The binder covered a patch of helices and neighbouring loops on a glutathione peroxidase from Pseudomonadota. The binder itself was a nanobody of 119 residues.

Target sequence: MNRAPTLALPLAAWLLLAPGGAQAAGFCAGLDSYKVNPIVGGAPIDLCRLDAKAVLLVNTASACGFTPQYEGLEKLNQRYARDGLRIVGLPANDFGAQERGSNQQIAEFCKVNYGVTFTVGEKLTVPIRRDPLYAQLVRISGKAPQWNFHKYLLSADGRVQSFDSNVTPQSRELVQAIEVALKPAAR

Starting nanobody: QVQLVESGGGLVQAGGSLRLSCAASGSIASDYITGWYRQAPGKQRELVATILSSGTTNYADSVKGRFTISRDNAKNTVYLQMNSLKPEDTAVYYCRHITFRGRYSDDYWGQGTQVTVSS

Computed backbone of the complex, before any changes:
């Protein structure tokens, strides 16, 4: 009995796994997983295994001059989530100590002030420059966060685009980049 | 600098209504949140409702459908209409105004107004 089922199994298994795996492998090269515990509770979300066309990753704070960008981020979420955009907010106290609250206080702030429905993770417990995912994003994009509400757009093909804190969610630069990232890959 | 003057608190029977007012004066930025917080004796201060400079409103689950936040731009005044009041709504109510500029925000609080809901 020759077991050439490996040819049929690898082809089928590869096709079933490749879209999510290829996207995750692009920006998670060197990481097997990066799990985010949703600040509102629920199952952890592995950013390296997300089945999304694009991920918009934002380091956030509740007491920052850029904090009103939560409103624009939620509008992007409502507009583009069905098209395959996943927005992930990661609260961090690194910049100006502007995220001093507990996870419970941050969750309440996001919900009641801005009606946030996109994923917000628990506050980072290590400096952002030592976080393994941020280390990879910096290496790939060549850009490190300089303040709160720095944005990385993670594309399915593994590209990482960096946007400074002052680039608003409604800016033409960011919206166009999102729309490009959401388009199907050329055949 | 922003000054906040709260009014409209008092004693009301359960099922009744009150309207709180928060009049803001001074240098009001174009980008802000105004909100109502409350603190019952022995409890932490909790967020009740907010209105953004854009006009977007949001509410805590405990007050949805009973409380309405609104704004009169001509008077720079934010209102909290509280209907179907319950004894659990008894608290000191605080107006909060947060302004946003550049990399920073400024945070202003009113003095508080007592709301007491009797059974």
């Amino acid at each position: 009995m020759n077991r050439a089922p490996t040819l049929a199994l690898p082809l089928a298994a590869w096709l079933l796994l490749a879209p999510g795996g290829a996207q995750a492998a692009g920006f998670c090269a060197g990481l097997d997983s990066y799990k985010v515990n949703p600040i509102v509770g629920g199952a952890p979300i592995d950013l390296c295994r997300l089945d999304a066309k694009a991920v918009l990753l934002v380091n956030t704070a509740s007491a920052c001059g850029f904090t009103p960008q939560y409103e624009g981020l939620e509008k992007l979420n409502q507009r583009y989530a069905r098209d395959g955009l996943r927005i992930v907010g990661l609260p961090a106290n690194d910049f100006g100590a502007q995220e001093r609250g507990s996870n419970q206080q941050i969750a309440e702030f996001c919900k009641v002030n801005y009606g946030v429905t996109f994923t917000v993770g628990e506050k980072l417990t290590v400096p952002i420059r030592r976080d393994p995912l941020y280390a990879q994003l910096v290496r790939i994009s060549g850009k490190a966060p300089q303040w709160n509400f720095h944005k990385y757009l993670l594309s399915a093909d593994g590209r990482v685009q960096s946007f400074d804190s002052n680039v608003t969610p409604q800016s033409r630069e960011l919206v166009q980049a999102i729309e490009v990232a959401l388009k199907p890959a050329a055949r | 600098q922003v000054q906040l003057v709260e009014s409209g608190g008092g004693l009301v029977q359960a099922g009744g209504s009150l309207r709180l007012s928060c009049a803001a004066s001074g240098s009001i930025a174009s980008d802000y949140i105004t909100g109502w917080y409350r603190q019952a004796p022995g409890k932490q201060r909790e967020l009740v409702a907010t209105i953004l400079s854009s006009g977007t409103t949001n509410y805590a689950d405990s007050v949805k459908g009973r409380f309405t936040i609104s704004r009169d731009n001509a008077k720079n005044t934010v209102y909290l209409q509280m209907n179907s009041l319950k004894p659990e709504d008894t608290a000191v109510y605080y107006c909060r105004h947060i302004t946003f500029r550049g990399r920073y925000s400024d945070d202003y609080w009113g003095q508080g107004t007592q709301v007491t809901v009797s059974s």

Residues are numbered sequentially along each chain, not by an antibody scheme, and all mutations were in the nanobody. Every structure and outcome here reflects a model's prediction rather than a laboratory measurement.

The nanobody's CDR1 and CDR2 faced the target's helical residues Pro68, Glu71 and Val112 to Tyr114, while CDR3 reached the target's loop residues Ala63, Gly65, Gln98 and Trp147. In the framework, Leu47 lay against target Glu108 and Val112, and Asp61 formed a salt bridge with target Lys111. Each candidate was built from and compared with the baseline, the best design up to that point.

The first candidate, p.Ile33Tyr/p.Tyr59Trp, was predicted to be harmful. In CDR1, Ile33 had rested against target Asn113 and Tyr114, while Tyr59 in CDR2 only grazed target Val112. The candidate could not be placed reliably. Larger rings may have crowded the interface, but neither mutation was tested alone.

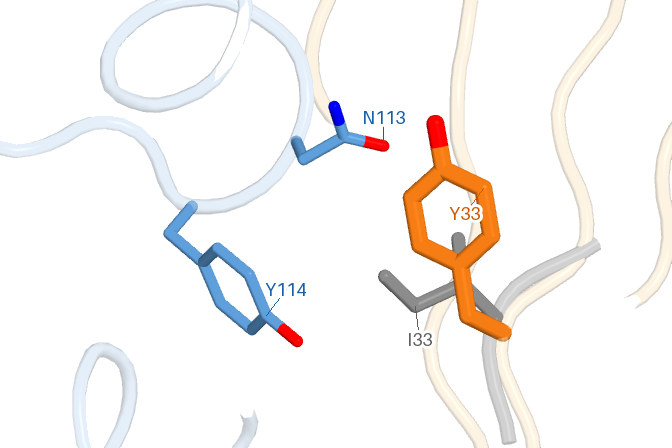
p.Ile33Tyr overlaid on the baseline pose near target Asn113 and Tyr114, with the old side chain gray, the new one orange and target residues blue. The close-ups each come from a single predicted structure, whose polar contacts are dashed; some don't hold up in repeat predictions, and the text doesn't count them.

With p.Leu52Trp/p.Tyr104Phe, predicted affinity fell. Leu52 in CDR2 had fitted against target Glu71 and Tyr114, and Tyr104 in CDR3 had brushed target Cys64, Gly65 and Gln98. No dependable pose emerged, leaving both the bulk of tryptophan and the missing tyrosine hydroxyl as possible causes.

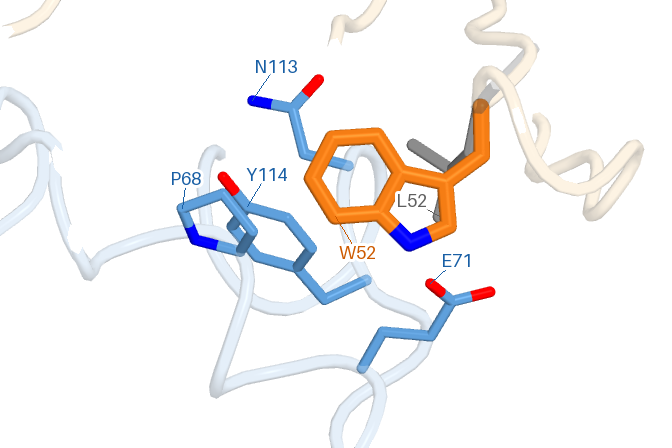
p.Leu52Trp among target Pro68, Glu71, Asn113 and Tyr114.

The pair p.Tyr59Asn/p.Tyr104Arg was expected to hurt. Both tyrosines had lain at the fringe of the interface, yet the binding geometry became uncertain once they were replaced. Their faint contacts did not explain the result.

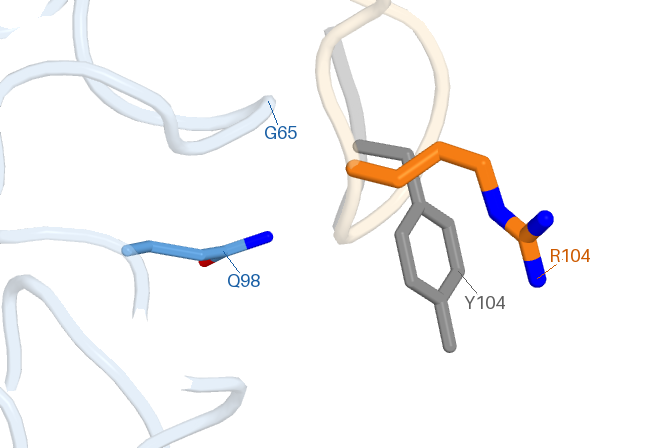
p.Tyr104Arg near target Gly65 and Gln98.

The single mutation p.Ile33Leu was predicted to improve binding. Leucine kept the contacts with target Asn113 and Tyr114, and the nanobody's Thr50, previously bonded to the backbone of target Val112, gained a hydrogen bond to Asn113. Moving the side-chain branch away from the backbone probably let these neighbours settle more closely. This candidate became the baseline.

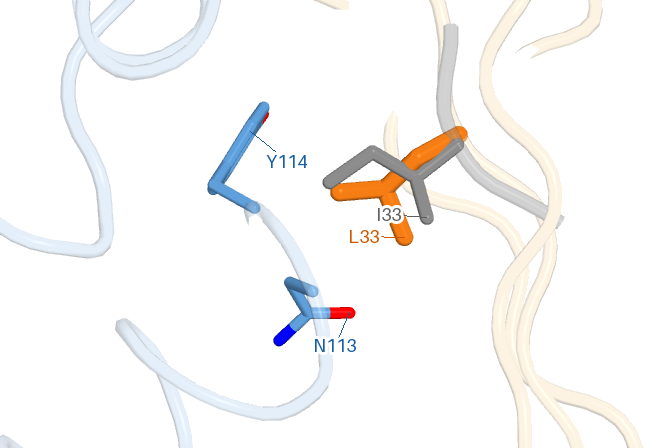
p.Ile33Leu beside target Asn113 and Tyr114.

For p.Thr56Asp/p.Tyr59Arg, both in CDR2, the modelled interaction got stronger. Thr56 had hydrogen-bonded to target Glu71, whereas Asp56 put a like charge beside it. Arg59 only skimmed target Val112, as tyrosine had, and the nanobody's Asn58 lost its packing against target Asn113. These contacts did not account for the gain. Both mutations were carried forward.

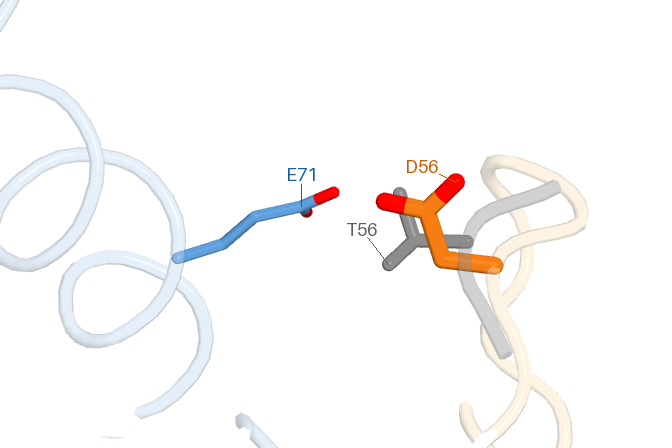
p.Thr56Asp next to target Glu71.

The candidate p.Asp31Asn/p.Thr50Ser was predicted to be very helpful. Residue 31 in CDR1 still leaned on target Pro68, and residue 50 in CDR2 still touched and hydrogen-bonded to target Asn113. Removing a negative charge or trimming a methyl group may have eased the fit, but the unchanged contacts could not show which mattered. The baseline took on both mutations.

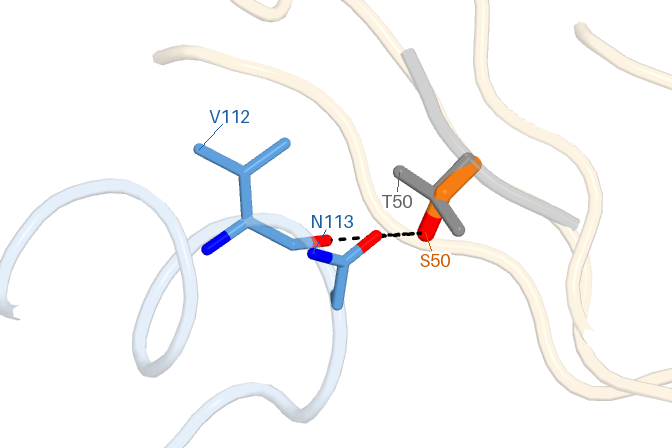
p.Thr50Ser beside target Val112 and Asn113.

Under p.Asp56Lys/p.Asn58Asp, predicted affinity fell sharply. Lys56 might have paired with target Glu71 but scarcely reached it. Asn58 had lain against target Val112 and hydrogen-bonded to the backbone of Asn113, whereas Asp58 kept only glancing contact with target Lys111 and Val112. The nanobody's Leu52 and Ser54 also lost hold of Glu71. Aspartate lacks the amide donor of asparagine, which may have helped loosen CDR2.

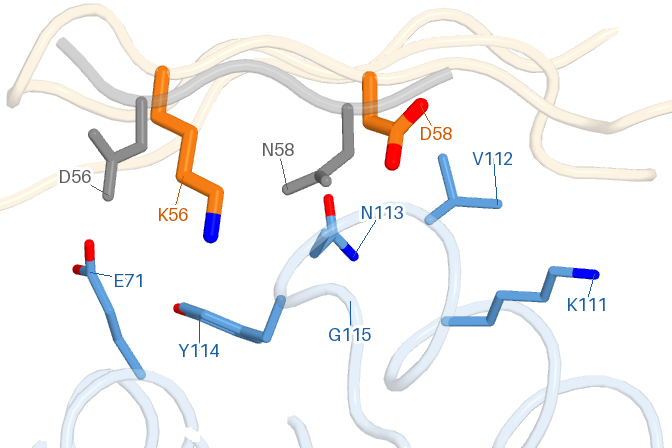
p.Asp56Lys/p.Asn58Asp with target Glu71 and Lys111 to Gly115.

On its own, p.Ser54Asn in CDR2 was predicted to impair binding. Asparagine preserved the hydrogen bond to target Glu71, but the nanobody's Leu52 no longer rested against that residue. The longer side chain seemingly kept the bond at the expense of close packing.

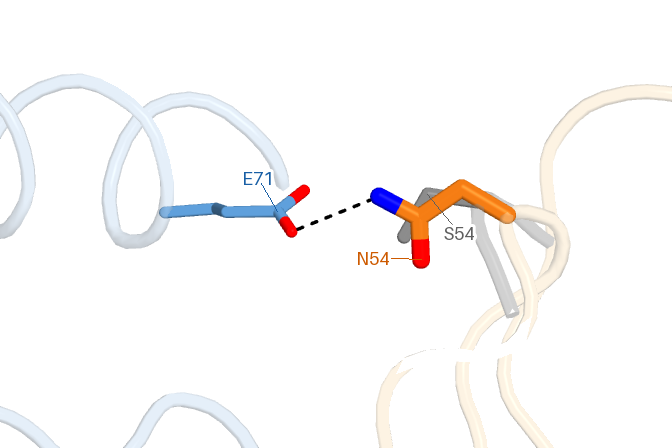
p.Ser54Asn facing target Glu71.

The modelled interaction got much weaker with p.Asn31Asp/p.Ser50Asp. Asn31 had touched target Pro68 and Ser50 had bonded to target Asn113, but the candidate had no trustworthy pose. Earlier baselines had accommodated Asp31, so a carboxylate confined at position 50 was the likelier cause of the uncertain pose, although it was not isolated.

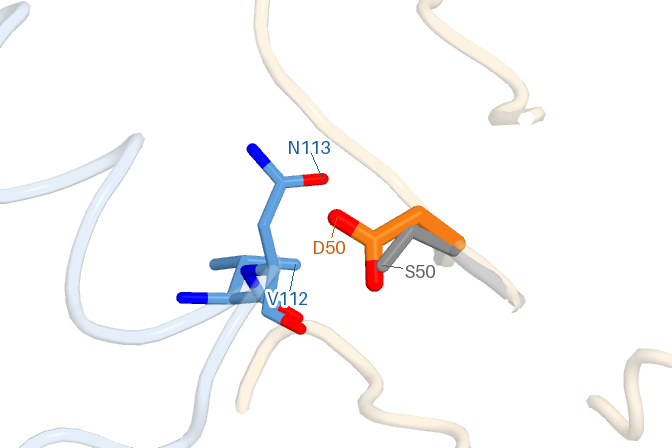
p.Ser50Asp overlaid on the baseline pose near target Val112 and Asn113.

The combination p.Leu52Val/p.Gly102Asn was expected to hurt considerably. The shorter Val52 still met target Tyr114 but no longer Glu71. In CDR3, Asn102 stayed as marginal to target Gly65 and Phe66 as glycine had been. Lost reach at position 52, lost flexibility at position 102, or both could have been responsible.

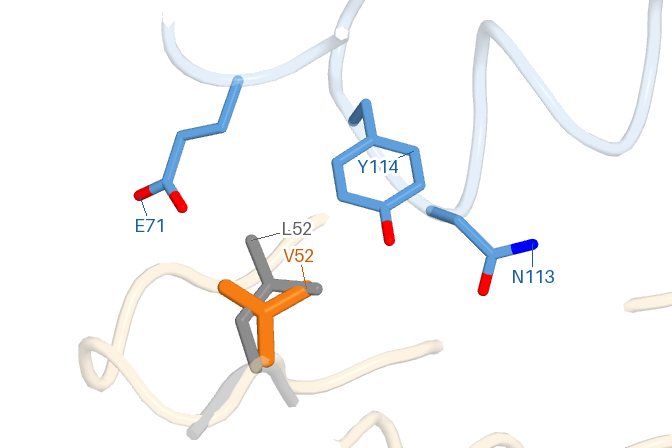
p.Leu52Val near target Glu71, Asn113 and Tyr114.

In CDR3, p.Arg103Gly was predicted to be very harmful. In the baseline, Arg103 lay against target Phe66 and Trp147 and made hydrogen bonds involving backbone atoms with target Gly65, Gln98 and Trp147. With glycine, the nanobody had no well-defined placement, suggesting that the long side chain helped hold the loop where those bonds could form.

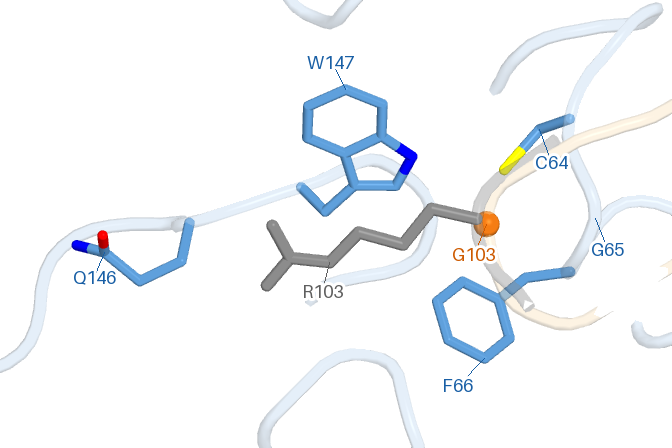
p.Arg103Gly overlaid on the baseline pose near target Gly65, Phe66 and Trp147.

Predicted affinity fell steeply with p.Arg103Leu. Leucine offered a hydrophobic surface for target Phe66 and Trp147, yet the pose was again unreliable. The site appeared to need the reach or the charged, hydrogen-bonding tip of arginine, beyond hydrophobic bulk alone.

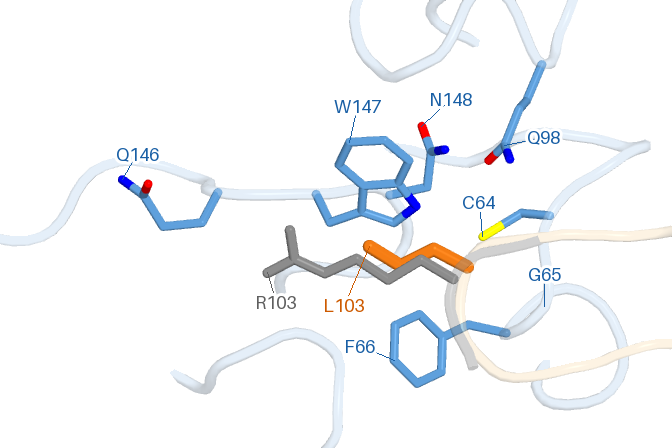
p.Arg103Leu overlaid on the baseline pose near target Phe66, Gln98 and Trp147.

The candidate p.Asn31Phe/p.Phe100Ser was predicted to impair binding severely. Phe100 in CDR3 had covered target Gly65, Thr67 and Pro68, with Asn31 also touching Pro68. No convincing complex was obtained. Serine probably left that surface uncovered, and the new ring at position 31 either failed to compensate or added its own strain.

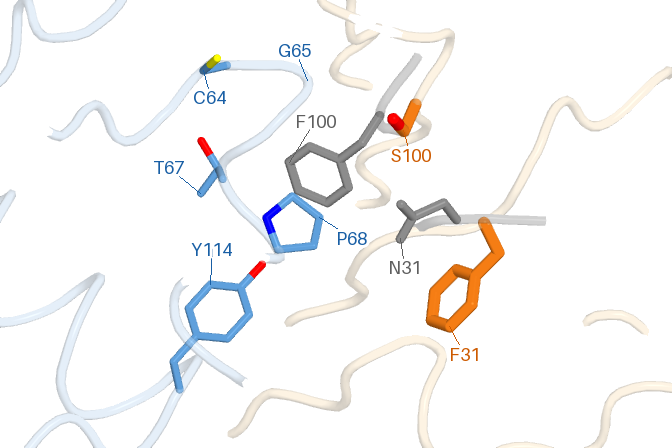
p.Asn31Phe/p.Phe100Ser overlaid on the baseline pose near target Gly65, Thr67 and Pro68.

With p.Asp56Ser/p.Phe100Ile, the modelled interaction got far weaker. Ser56 replaced the like-charge pairing at target Glu71 with a hydrogen bond, and the nanobody's Tyr32 gained contact with target Pro68 and a hydrogen bond to target Tyr114. However, Ile100 lost target Thr67 while keeping Gly65 and Pro68. The backbone hydrogen bond that the baseline's Tyr104 made to Gly65 also disappeared. Poorer seating of CDR3 may have outweighed the new contacts.

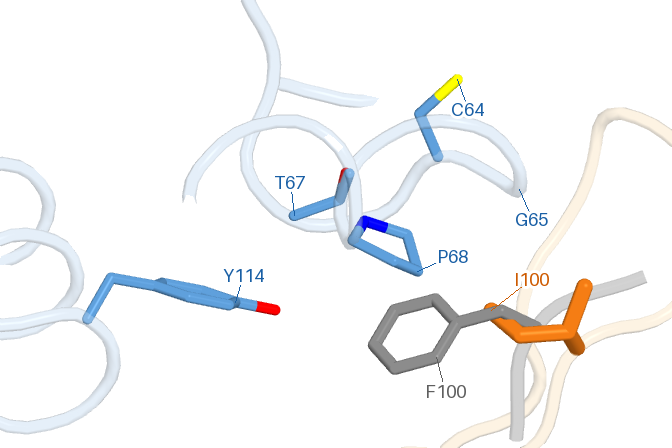
p.Phe100Ile against target Gly65, Thr67 and Pro68.

The pair p.Asn31Ser/p.Arg103Tyr was expected to hurt badly. The contacts of Asn31 with target Pro68 and of Arg103 around target Trp147 gave way to an uncertain pose. This matched the other replacements of Arg103, suggesting that an aromatic ring was no substitute, although Ser31 may have contributed.

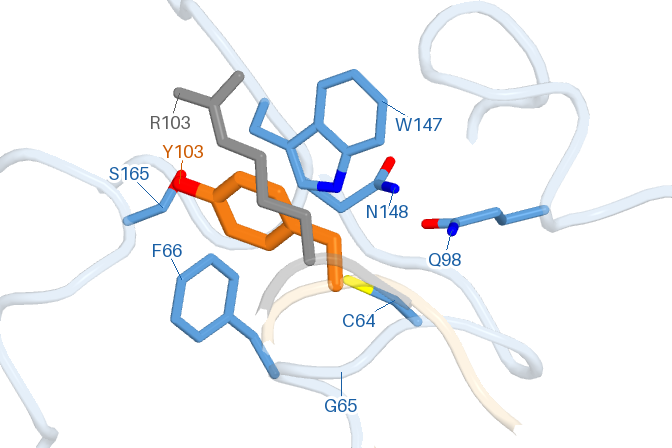
p.Asn31Ser/p.Arg103Tyr at position 103, overlaid on the baseline pose near target Phe66, Gln98 and Trp147.

For p.Gly102Ala/p.Tyr104Arg, predicted affinity fell markedly. Ala102 remained peripheral, and Arg104 kept the backbone bond to target Gly65 but lost the tyrosine's contact with target Trp147. The nanobody's Arg103 also lost its hydrogen bonds to Gly65 and Trp147. Either a stiffer backbone or adjacent positive charges could have distorted the loop.

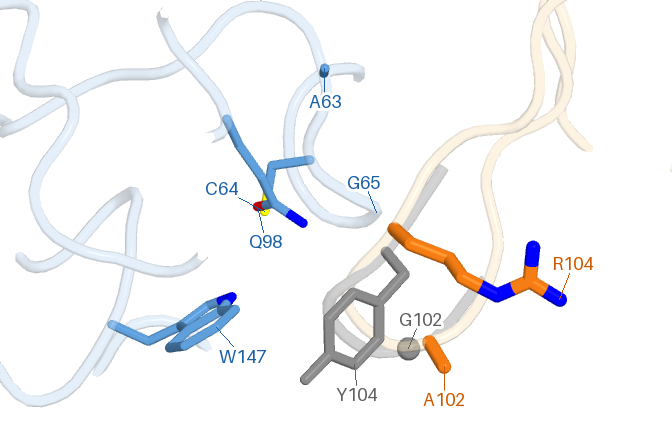
p.Gly102Ala/p.Tyr104Arg near target Gly65, Gln98 and Trp147.

The best design overall carried p.Asp31Asn/p.Ile33Leu/p.Thr50Ser/p.Thr56Asp/p.Tyr59Arg. It had a confidently modelled interface and was predicted to bind far better than the starting nanobody.

Final nanobody: QVQLVESGGGLVQAGGSLRLSCAASGSIASNYLTGWYRQAPGKQRELVASILSSGDTNRADSVKGRFTISRDNAKNTVYLQMNSLKPEDTAVYYCRHITFRGRYSDDYWGQGTQVTVSS

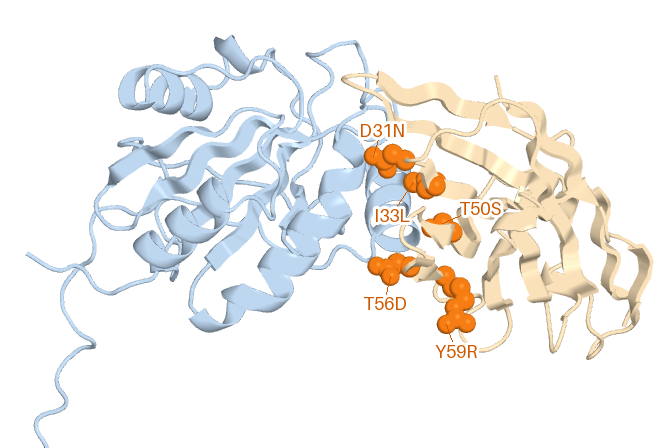
The final complex, with the target pale blue, the nanobody pale orange and the side chains that differ from the start shown as orange spheres.

Against the target's helices, the predictions favored modestly sized nanobody side chains. Leucine suited positions 33 and 52 beside target Tyr114, a small hydroxyl suited positions 50 and 54 for bonding to target Asn113 and Glu71, and a neutral amide accompanied the best results at positions 31 and 58. Framework Leu47 and Asp61 maintained their contacts but were never varied. Asp56 and Arg59 were favored as a pair despite the nearby target Glu71, so charge pairing alone was a poor guide.

Against the target's loops, the predictions favored the original CDR3, with the ring of Phe100 over target Gly65, Thr67 and Pro68, a flexible Gly102, Arg103 and Tyr104 against target Trp147, and Ser105 bonded to the backbone of target Ala63. The clearest changes to avoid were replacing Arg103 and enlarging Ser54 to asparagine. Paired mutations also argued, less directly, against large rings at positions 31, 33 and 52, aspartate at 50 or 58, and smaller side chains at 52 or 100.